# Varying a minibinder against U-scoloptoxin(16)-Er10a

The target was U-scoloptoxin(16)-Er10a from Ethmostigmus rubripes.

Target sequence: GERQYKTESRNGKCVGEDDQLHAPTEVWYNDNDCSEHTCVNDDTGYYEIIRRCTLIAYPDECHMINGTGPRYPQCCCKVTCELD

Starting binder: NKKLEQLIRSFRDIMQELLEEIKEAIEKGEELLKFNEKIAIMFKGKDGKPIVLNVTFPIKDGDISDEELEELFEEKEEETEKQIKEIYEKYVLN

The predicted pose of the binder on its target:
């Protein structure tokens, strides 16, 4: 999924969710929650775009397995349902 | 059916967690301008093959109040639970 928030700016940079300064077009990652962050700006201000994995609801016969990499989107978990 | 109830519970938990995350961001003074969240709901069909129902939220322009957000989530939750029940009855039980 994707969310867009208006952020504070300082010295022409976004103040990111991580409380760090990021230049417009800069991309950074939070490997703790498997998210990708981007600073953008236009005539109206500075914005942070946050991309996260698809959320999955599944029944008890299925289980979640870890993603294959450390960074979004490869860190997104997958669900497998074994056949009996 | 306990399995159907468990799947609906799984979906409701995801909806509640998502709602609380958005509310927390707004409470910190962050201005949510747009969101496009995606939820996949998986079923194991009667033939053993997986079935996926994808749920998407509409993109929102501009400020959204807590009440508008809660109404959006409640409406989407009710609509989706009806779809879950229909799919389960048609393709999982039968």
């Amino acid at each position: 999924g994707e969310r867009q928030y208006k952020t504070e700016s300082r010295n022409g940079k976004c103040v990111g969710e991580d409380d760090q300064l990021h230049a417009p077009t800069e991309v950074w990652y939070n490997d703790n929650d498997c998210s990708e962050h981007t600073c953008v700006n236009d005539d109206t201000g500075y914005y942070e775009i946050i991309r996260r994995c698809t959320l999955i609801a599944y029944p008890d016969e299925c289980h979640m397995i870890n993603g294959t990499g450390p960074r979004y989107p490869q860190c997104c978990c997958k669900v497998t349902c074994e056949l009996d | 059916n306990k399995k159907l109830e468990q799947l609906i519970r799984s979906f409701r938990d995801i909806m509640q967690e998502l709602l609380e995350e958005i509310k927390e961001a707004i409470e910190k003074g962050e201005e949510l301008l747009k969101f496009n969240e995606k939820i996949a709901i998986m079923f194991k069909g009667k033939d053993g093959k997986p079935i996926v129902l994808n749920v998407t939220f509409p993109i929102k322009d501009g400020d959204i109040s807590d009440e508008e957000l809660e109404e959006l989530f409640e409406e989407k939750e009710e609509e989706t639970e009806k779809q879950i029940k229909e799919i389960y009855e048609k393709y999982v039980l039968n």

All structures and shifts in binding described here were predicted by computation, and none was measured.

## 1. L32→F

Binder L32, in the loop before the first strand, rested on target Y5. Changing it to F was predicted to improve binding, and the variant became the parent. The ring only grazed target Q4, and binder L33 lost its contact with target K6, so the contacts did not explain the gain.

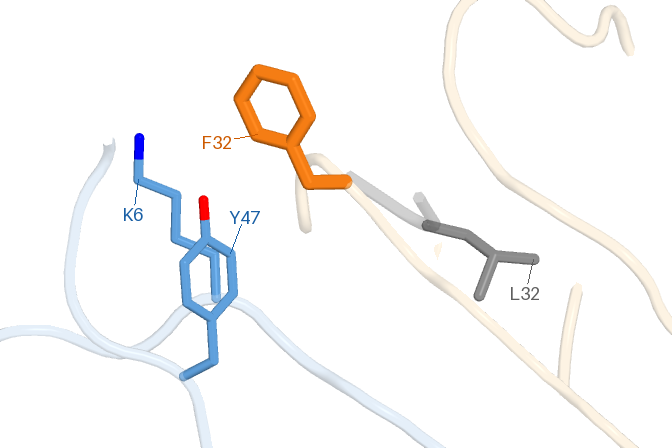
L32→F near target K6 and Y47, with the old side chain gray (overlaid on the new pose), the new one orange and target residues blue. The close-ups each come from a single predicted structure, whose polar contacts are dashed; some don't hold up in repeat predictions, and the text doesn't count them.

## 2. A40→Y

In the binder's first strand, A40 made backbone hydrogen bonds to target L55 and A57. The variant scored level with the parent and was not kept. Y40 retained those bonds and added contact with target T54 and I56, suggesting that backbone pairing mattered more here than side-chain coverage.

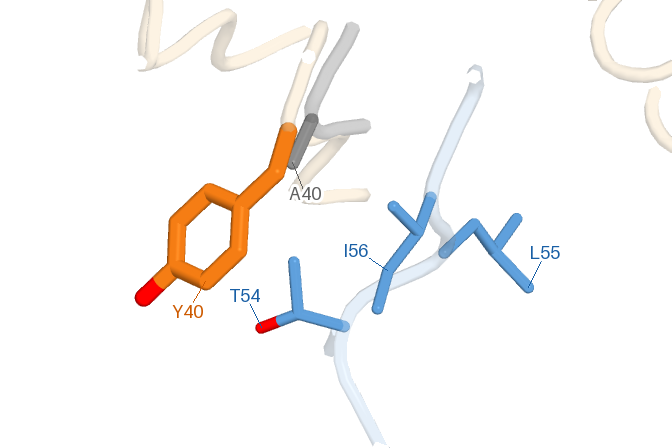
A40→Y beside target T54, L55 and I56.

## 3. N36→S + K38→P + M42→V

These first-strand residues paired with the target backbone at E2, L55 and A57, respectively. K38 also touched target T54, and M42 lay against target I56 and V79. Predicted binding was essentially unchanged, and the parent stayed. P38, which has no amide hydrogen, lost the L55 bond and met target G1, while S36 and V42 kept their pairing. A new salt bridge from binder K3 to target E61 may have offset the loss.

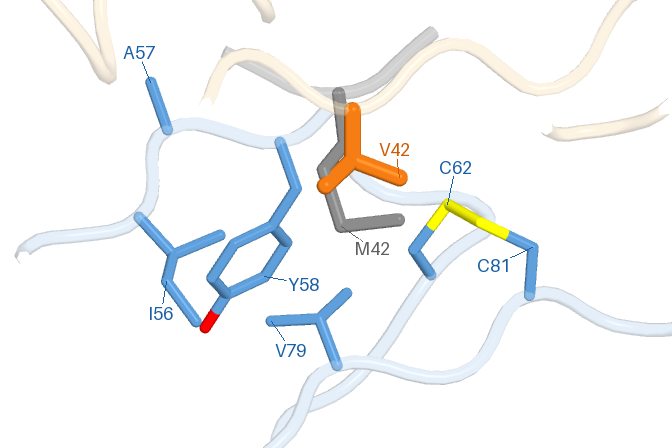
M42→V among target I56, A57, Y58 and V79.

## 4. F11→L

F11, in the binder's first helix, made only glancing contact with target A57. The change left predicted binding about where it was and was dropped. L11 was equally peripheral, so the aromatic ring probably contributed little to the interface.

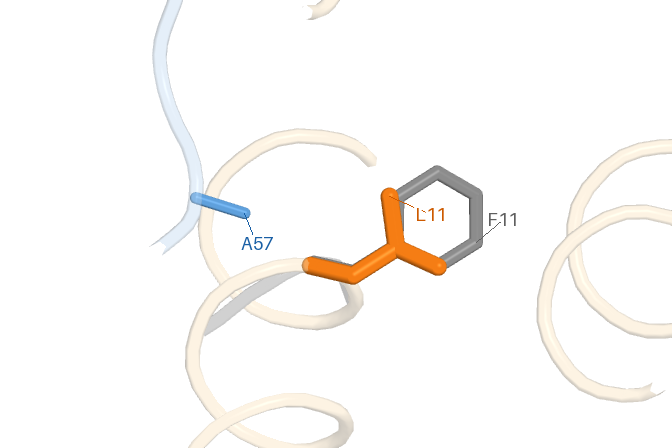
F11→L near target A57.

## 5. L7→W

L7 of the first helix sat against target A57 and Y58. Tryptophan was predicted to impair binding and was not adopted. W7 contacted target Y58 and P59 instead, while binder M42 lost target V79 and binder E37 lost its salt bridge to target R3. The bulky ring may have shifted how the binder was seated.

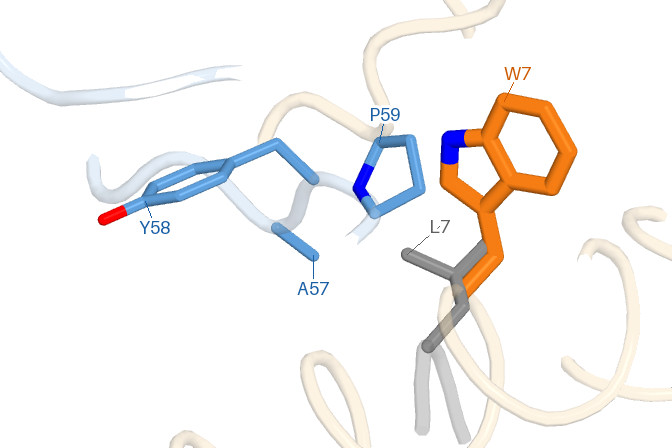
L7→W against target A57, Y58 and P59.

## 6. Q6→Y

Binder Q6, in the same helix, hydrogen-bonded to target D60. The variant scored about the same as the parent, which was retained. Y6 lay against target P59 and D60, and binder K3 formed salt bridges with target D60 and E61. These contacts may have compensated for the missing hydrogen bond.

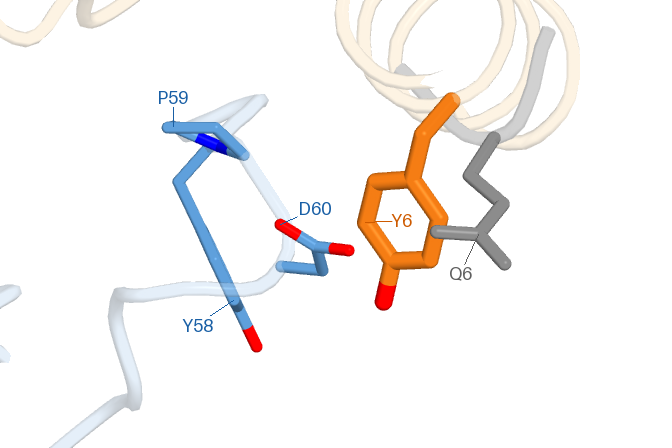
Q6→Y beside target Y58, P59 and D60.

## 7. I41→Y

First-strand I41 scarcely reached target A57. Tyrosine made no appreciable difference to predicted binding and was set aside. It met A57 more fully, but binder I14 lost target I56 and binder E37 lost its bridge to target R3, possibly cancelling the local gain.

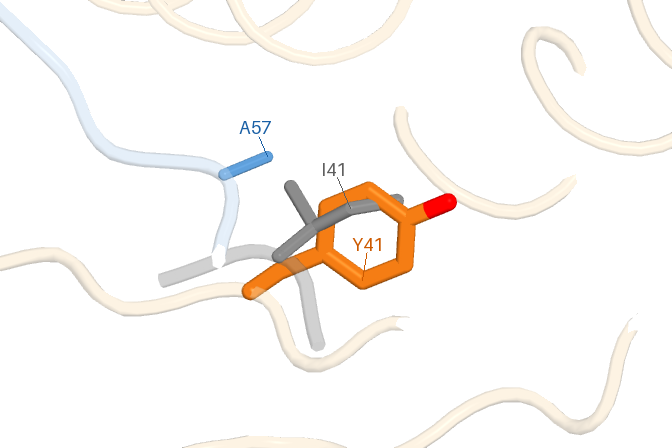
I41→Y next to target A57.

## 8. D13→N + L33→E + K38→P

Helical D13 had no stable target contact. In the first strand, L33 brushed target Q4, and K38 touched target T54 and paired with the L55 backbone. The combination scored below the parent and was discarded. E33 hydrogen-bonded to target Q4 and Y47, but P38 gave up the L55 bond and binder I39 also lost L55. Weaker pairing was a plausible cause, although variant 3 had carried the same proline without a net cost.

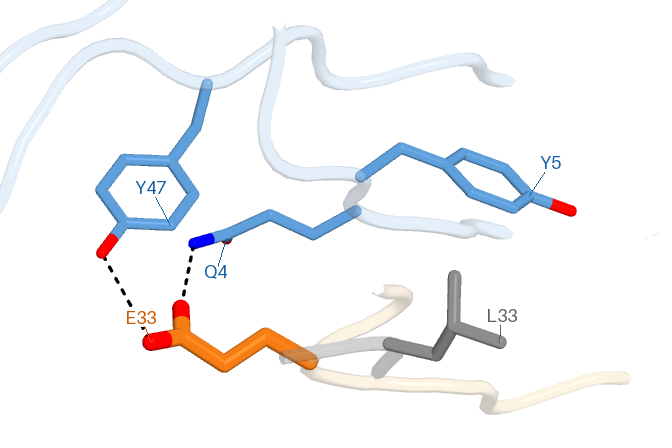
L33→E with target Q4, Y5 and Y47.

## 9. K44→Y

K44, far along the first strand, hydrogen-bonded to the backbone of target E82. Predicted binding held steady, and the change was not kept. Y44 leaned on target C81 and L83, apparently an even trade of a polar contact for nonpolar ones.

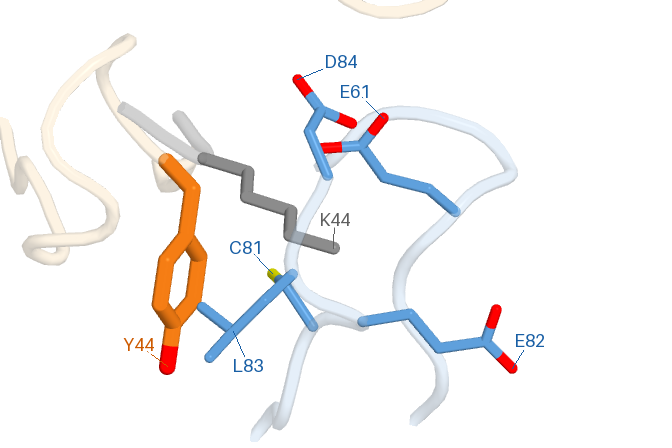
K44→Y near target C81, E82 and L83.

## 10. K3→N + L7→F + E31→D

In the first helix, K3 lightly touched target E61, and L7 contacted target A57 and Y58. Loop residue E31 just reached target K6. This variant scored far below the parent and was dropped. N3 had no stable partner, F7 extended to target P59, and D31 paired with the K6 backbone. Along the helix, binder Q6 lost its hydrogen bond to target D60, S10 lost target A57 and I14 lost target I56. As with tryptophan, a ring at position 7 may have displaced the binder, though its effect was not isolated here.

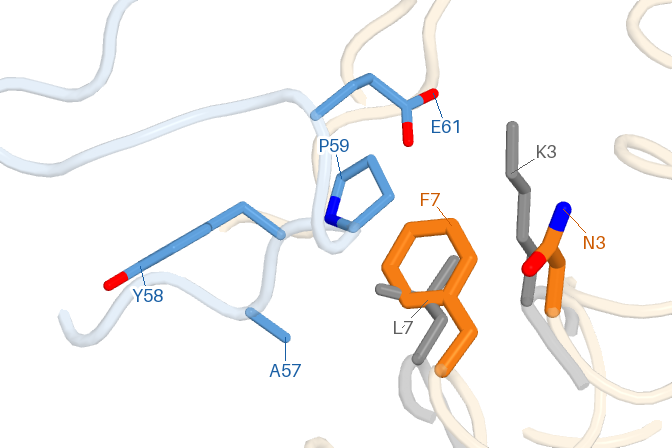
L7→F and K3→N with target A57, Y58, P59 and E61.

## 11. F32→L + K34→N + N36→I + M42→V

Loop residue F32 grazed target Q4. Strand residues K34, N36 and M42 paired with target Q4, E2 and A57, with M42 also covering target I56 and V79. Together the changes were predicted to impair binding, so the parent stood. The backbone bonds survived and L32 met target R3 and Y5, but V42 touched neither I56 nor V79, and binder L18 lost target L55. Reduced hydrophobic contact could explain the decline, without singling out one change.

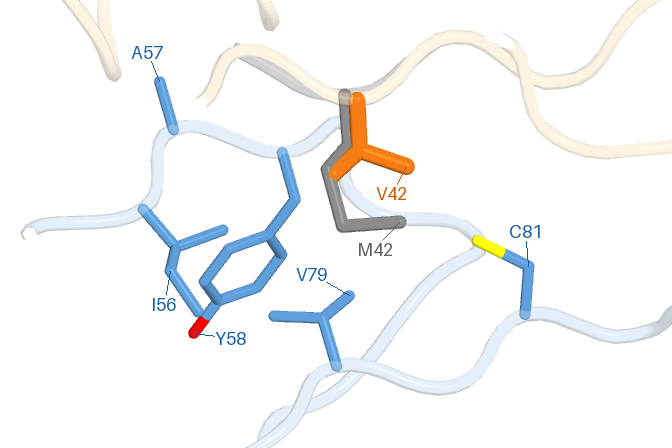
M42→V near target I56, A57 and V79.

## 12. F35→Q

F35 of the first strand lay against target R3. Glutamine scored on a par with the parent and was not carried forward. Q35 kept that contact and added a hydrogen bond to R3, suggesting that either an aromatic or a polar side chain could accompany this arginine.

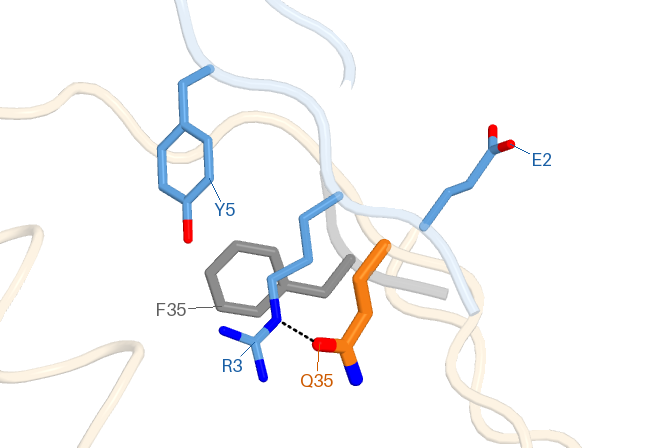
F35→Q beside target E2, R3 and Y5.

## 13. I14→L + F32→L + N36→D

Helical I14 covered target L55, I56 and A57, loop F32 skimmed target Q4, and strand N36 paired with target E2. No real change in binding was predicted, and the parent remained. L14 covered the same patch, D36 kept the backbone bond, and L32 touched target Y5. The swaps probably preserved most of what each position supplied.

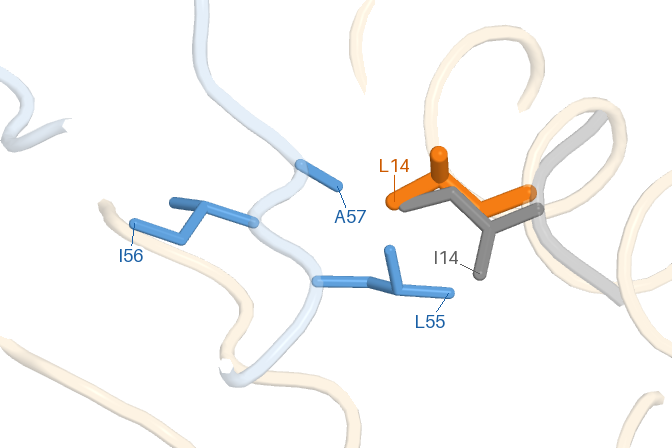
I14→L against target L55, I56 and A57.

## 14. L18→A + N36→Y + M42→Y

L18 in the first helix touched target L55. In the strand, N36 paired with target E2, and M42 contacted target I56, A57 and V79. The variant roughly tied with the parent and was not kept. Y36 added side-chain contact with E2 and Y42 reached target Y58, whereas A18 hardly met L55 and binder L7 and S10 lost A57. Gains along the strand may have balanced losses along the helix.

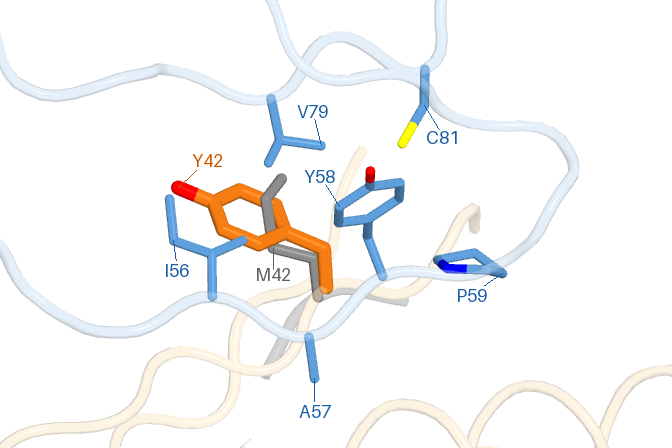
M42→Y among target I56, A57, Y58 and V79.

## 15. E31→G + L33→E + K34→S + M42→V

Loop E31 and strand L33 made faint contact with target K6 and Q4, respectively. K34 paired with and lay against Q4, while M42 touched target I56, A57 and V79. The variant scored slightly above the parent and replaced it. G31 and E33 made backbone bonds to K6 and Q4, and E33 also rested on target Y5 and Y47. S34 and V42 kept their backbone bonds with less side-chain contact. Better pairing at the start of the strand may have helped, but no change could be credited alone.

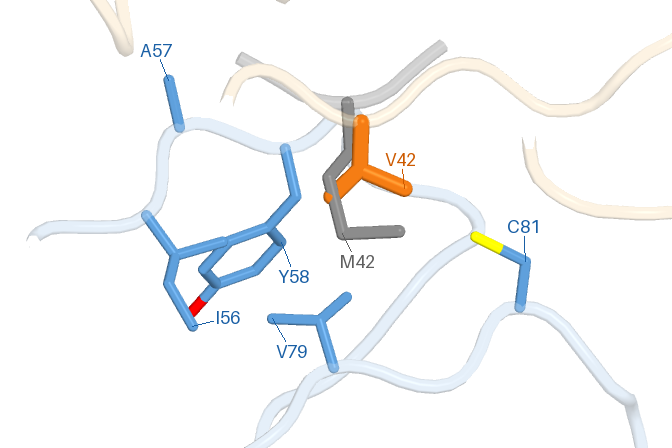
M42→V with target I56, A57, V79 and C81.

## 16. S10→I + F32→S + I41→L

In the new parent, helical S10 touched target A57 and hydrogen-bonded to the backbone of target Y58. Loop F32 rested on target Y5, and strand I41 grazed A57. The set was predicted to impair binding and was rejected. I10 and L41 both contacted A57, but I10 had no hydroxyl for the Y58 bond. S32 left Y5, and binder G31 and E33 lost their backbone bonds. Either the missing hydroxyl or a loosened loop could have contributed.

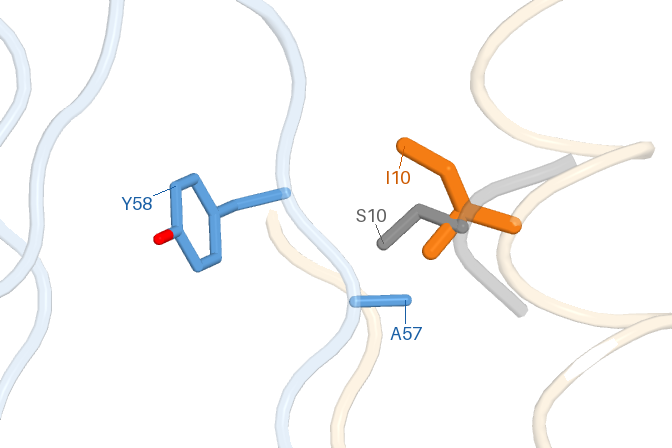
S10→I beside target A57 and Y58.

## 17. E30→M + F35→N + A40→Y + I41→A

Loop E30 brushed target Y5 and K6. Along the strand, F35 touched target R3, A40 paired with target L55 and A57, and I41 just reached A57. The result fell slightly below the parent, which was kept. M30 contacted target Y5, E17 and E48, Y40 added target T54, and N35 and A41 retained their partners. These contacts offered no clear reason for the small decline.

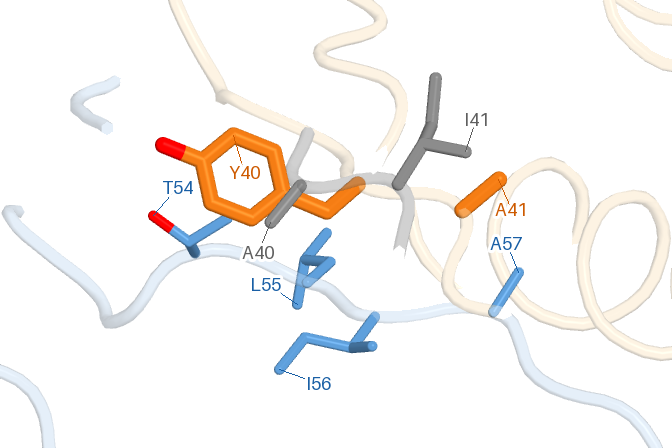
A40→Y and I41→A along target T54, L55, I56 and A57.

## 18. K3→L + F32→L + P58→E

Helical K3 had marginal contact with target E61, loop F32 lay on target Y5, and P58 in the binder's second strand had no lasting target contact. The changes were predicted to improve binding slightly, and all were carried forward. Binder L3, Q6 and L7 now touched target P59, Q6 bonded to the backbone of target D60, and L32 met target R3 and Y5. Nonpolar contact around the P59 ring may have supplied the gain, though the changes were not separated. The return to L32 suggested that phenylalanine was dispensable in this background.

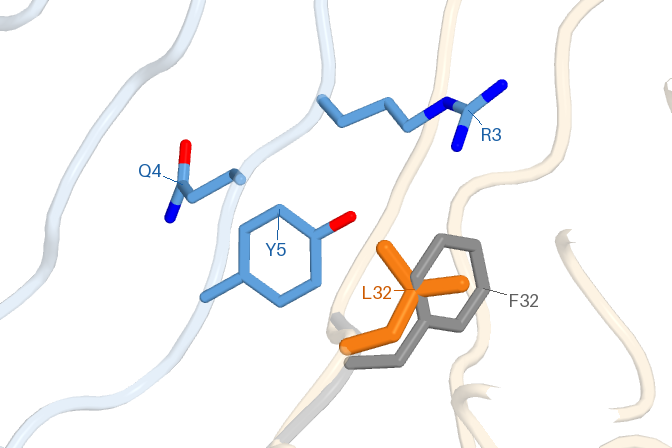
F32→L near target R3, Q4 and Y5.

## 19. N36→S

First-strand N36 made a backbone hydrogen bond with target E2. Serine probably impaired predicted binding and was not adopted. S36 kept the bond, but binder L3 moved from target P59 to E61, I14 lost target I56, and E37 lost its bridge to target R3. Nothing local explained this, and the same change had been part of the neutral variant 3.

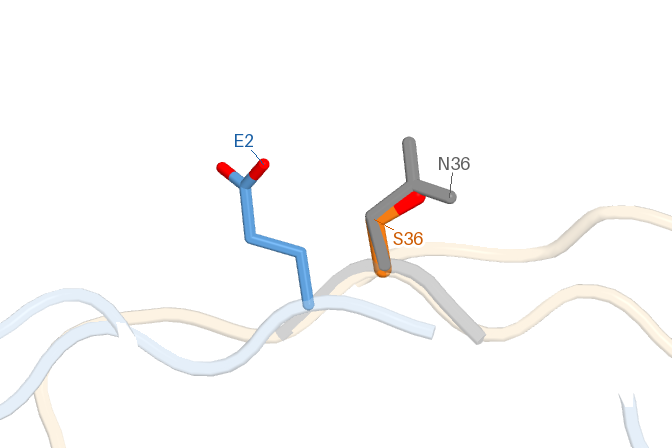
N36→S next to target E2.

## The final design and what the predictions favor

Variant 18 was the best design and scored far above the start, with a confidently predicted interface. It carried K3→L + E31→G + L33→E + K34→S + M42→V + P58→E, with position 32 back at leucine.

Final binder: NKLLEQLIRSFRDIMQELLEEIKEAIEKGEGLESFNEKIAIVFKGKDGKPIVLNVTFEIKDGDISDEELEELFEEKEEETEKQIKEIYEKYVLN

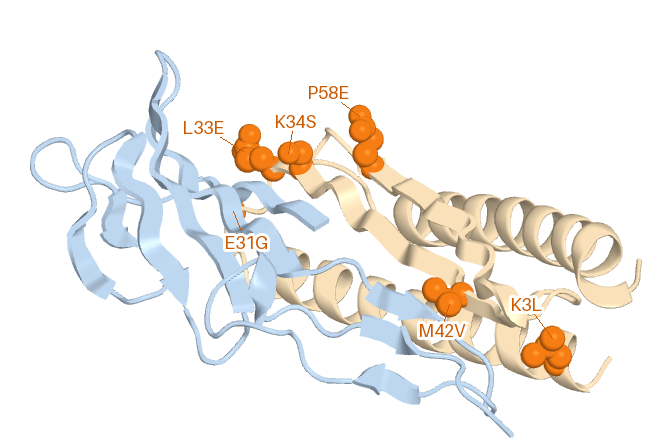
The final complex, with the target pale blue, the binder pale orange and side chains that differ from the start as orange spheres.

The predictions favor a binder that pairs its backbone with two stretches of the target: positions 31, 33, 34 and 36 with target K6, Q4 and E2, and positions 38, 40 and 42 with target L55 and A57. Side chains there can vary considerably, and the best design combined G31, E33, S34 and N36 with a hydrophobic V42 against target I56 and V79. Leucine or phenylalanine suits position 32 near target Y5, while acidic residues at 21 and 37 complement target R3.

On the helix, the favored pattern is aliphatic side chains at 14 and 18 over target L55, leucines at 3 and 7 around target P59, and hydrogen-bonding side chains at 6 and 10 for target D60 and the Y58 backbone. The predictions argue against aromatic residues at 7. Less certainly, because they came in combinations, they caution against proline at 38, isoleucine at 10 and serine at 32. Adding tyrosine at 6, 40, 41 or 44 created contacts but brought no predicted gain in binding.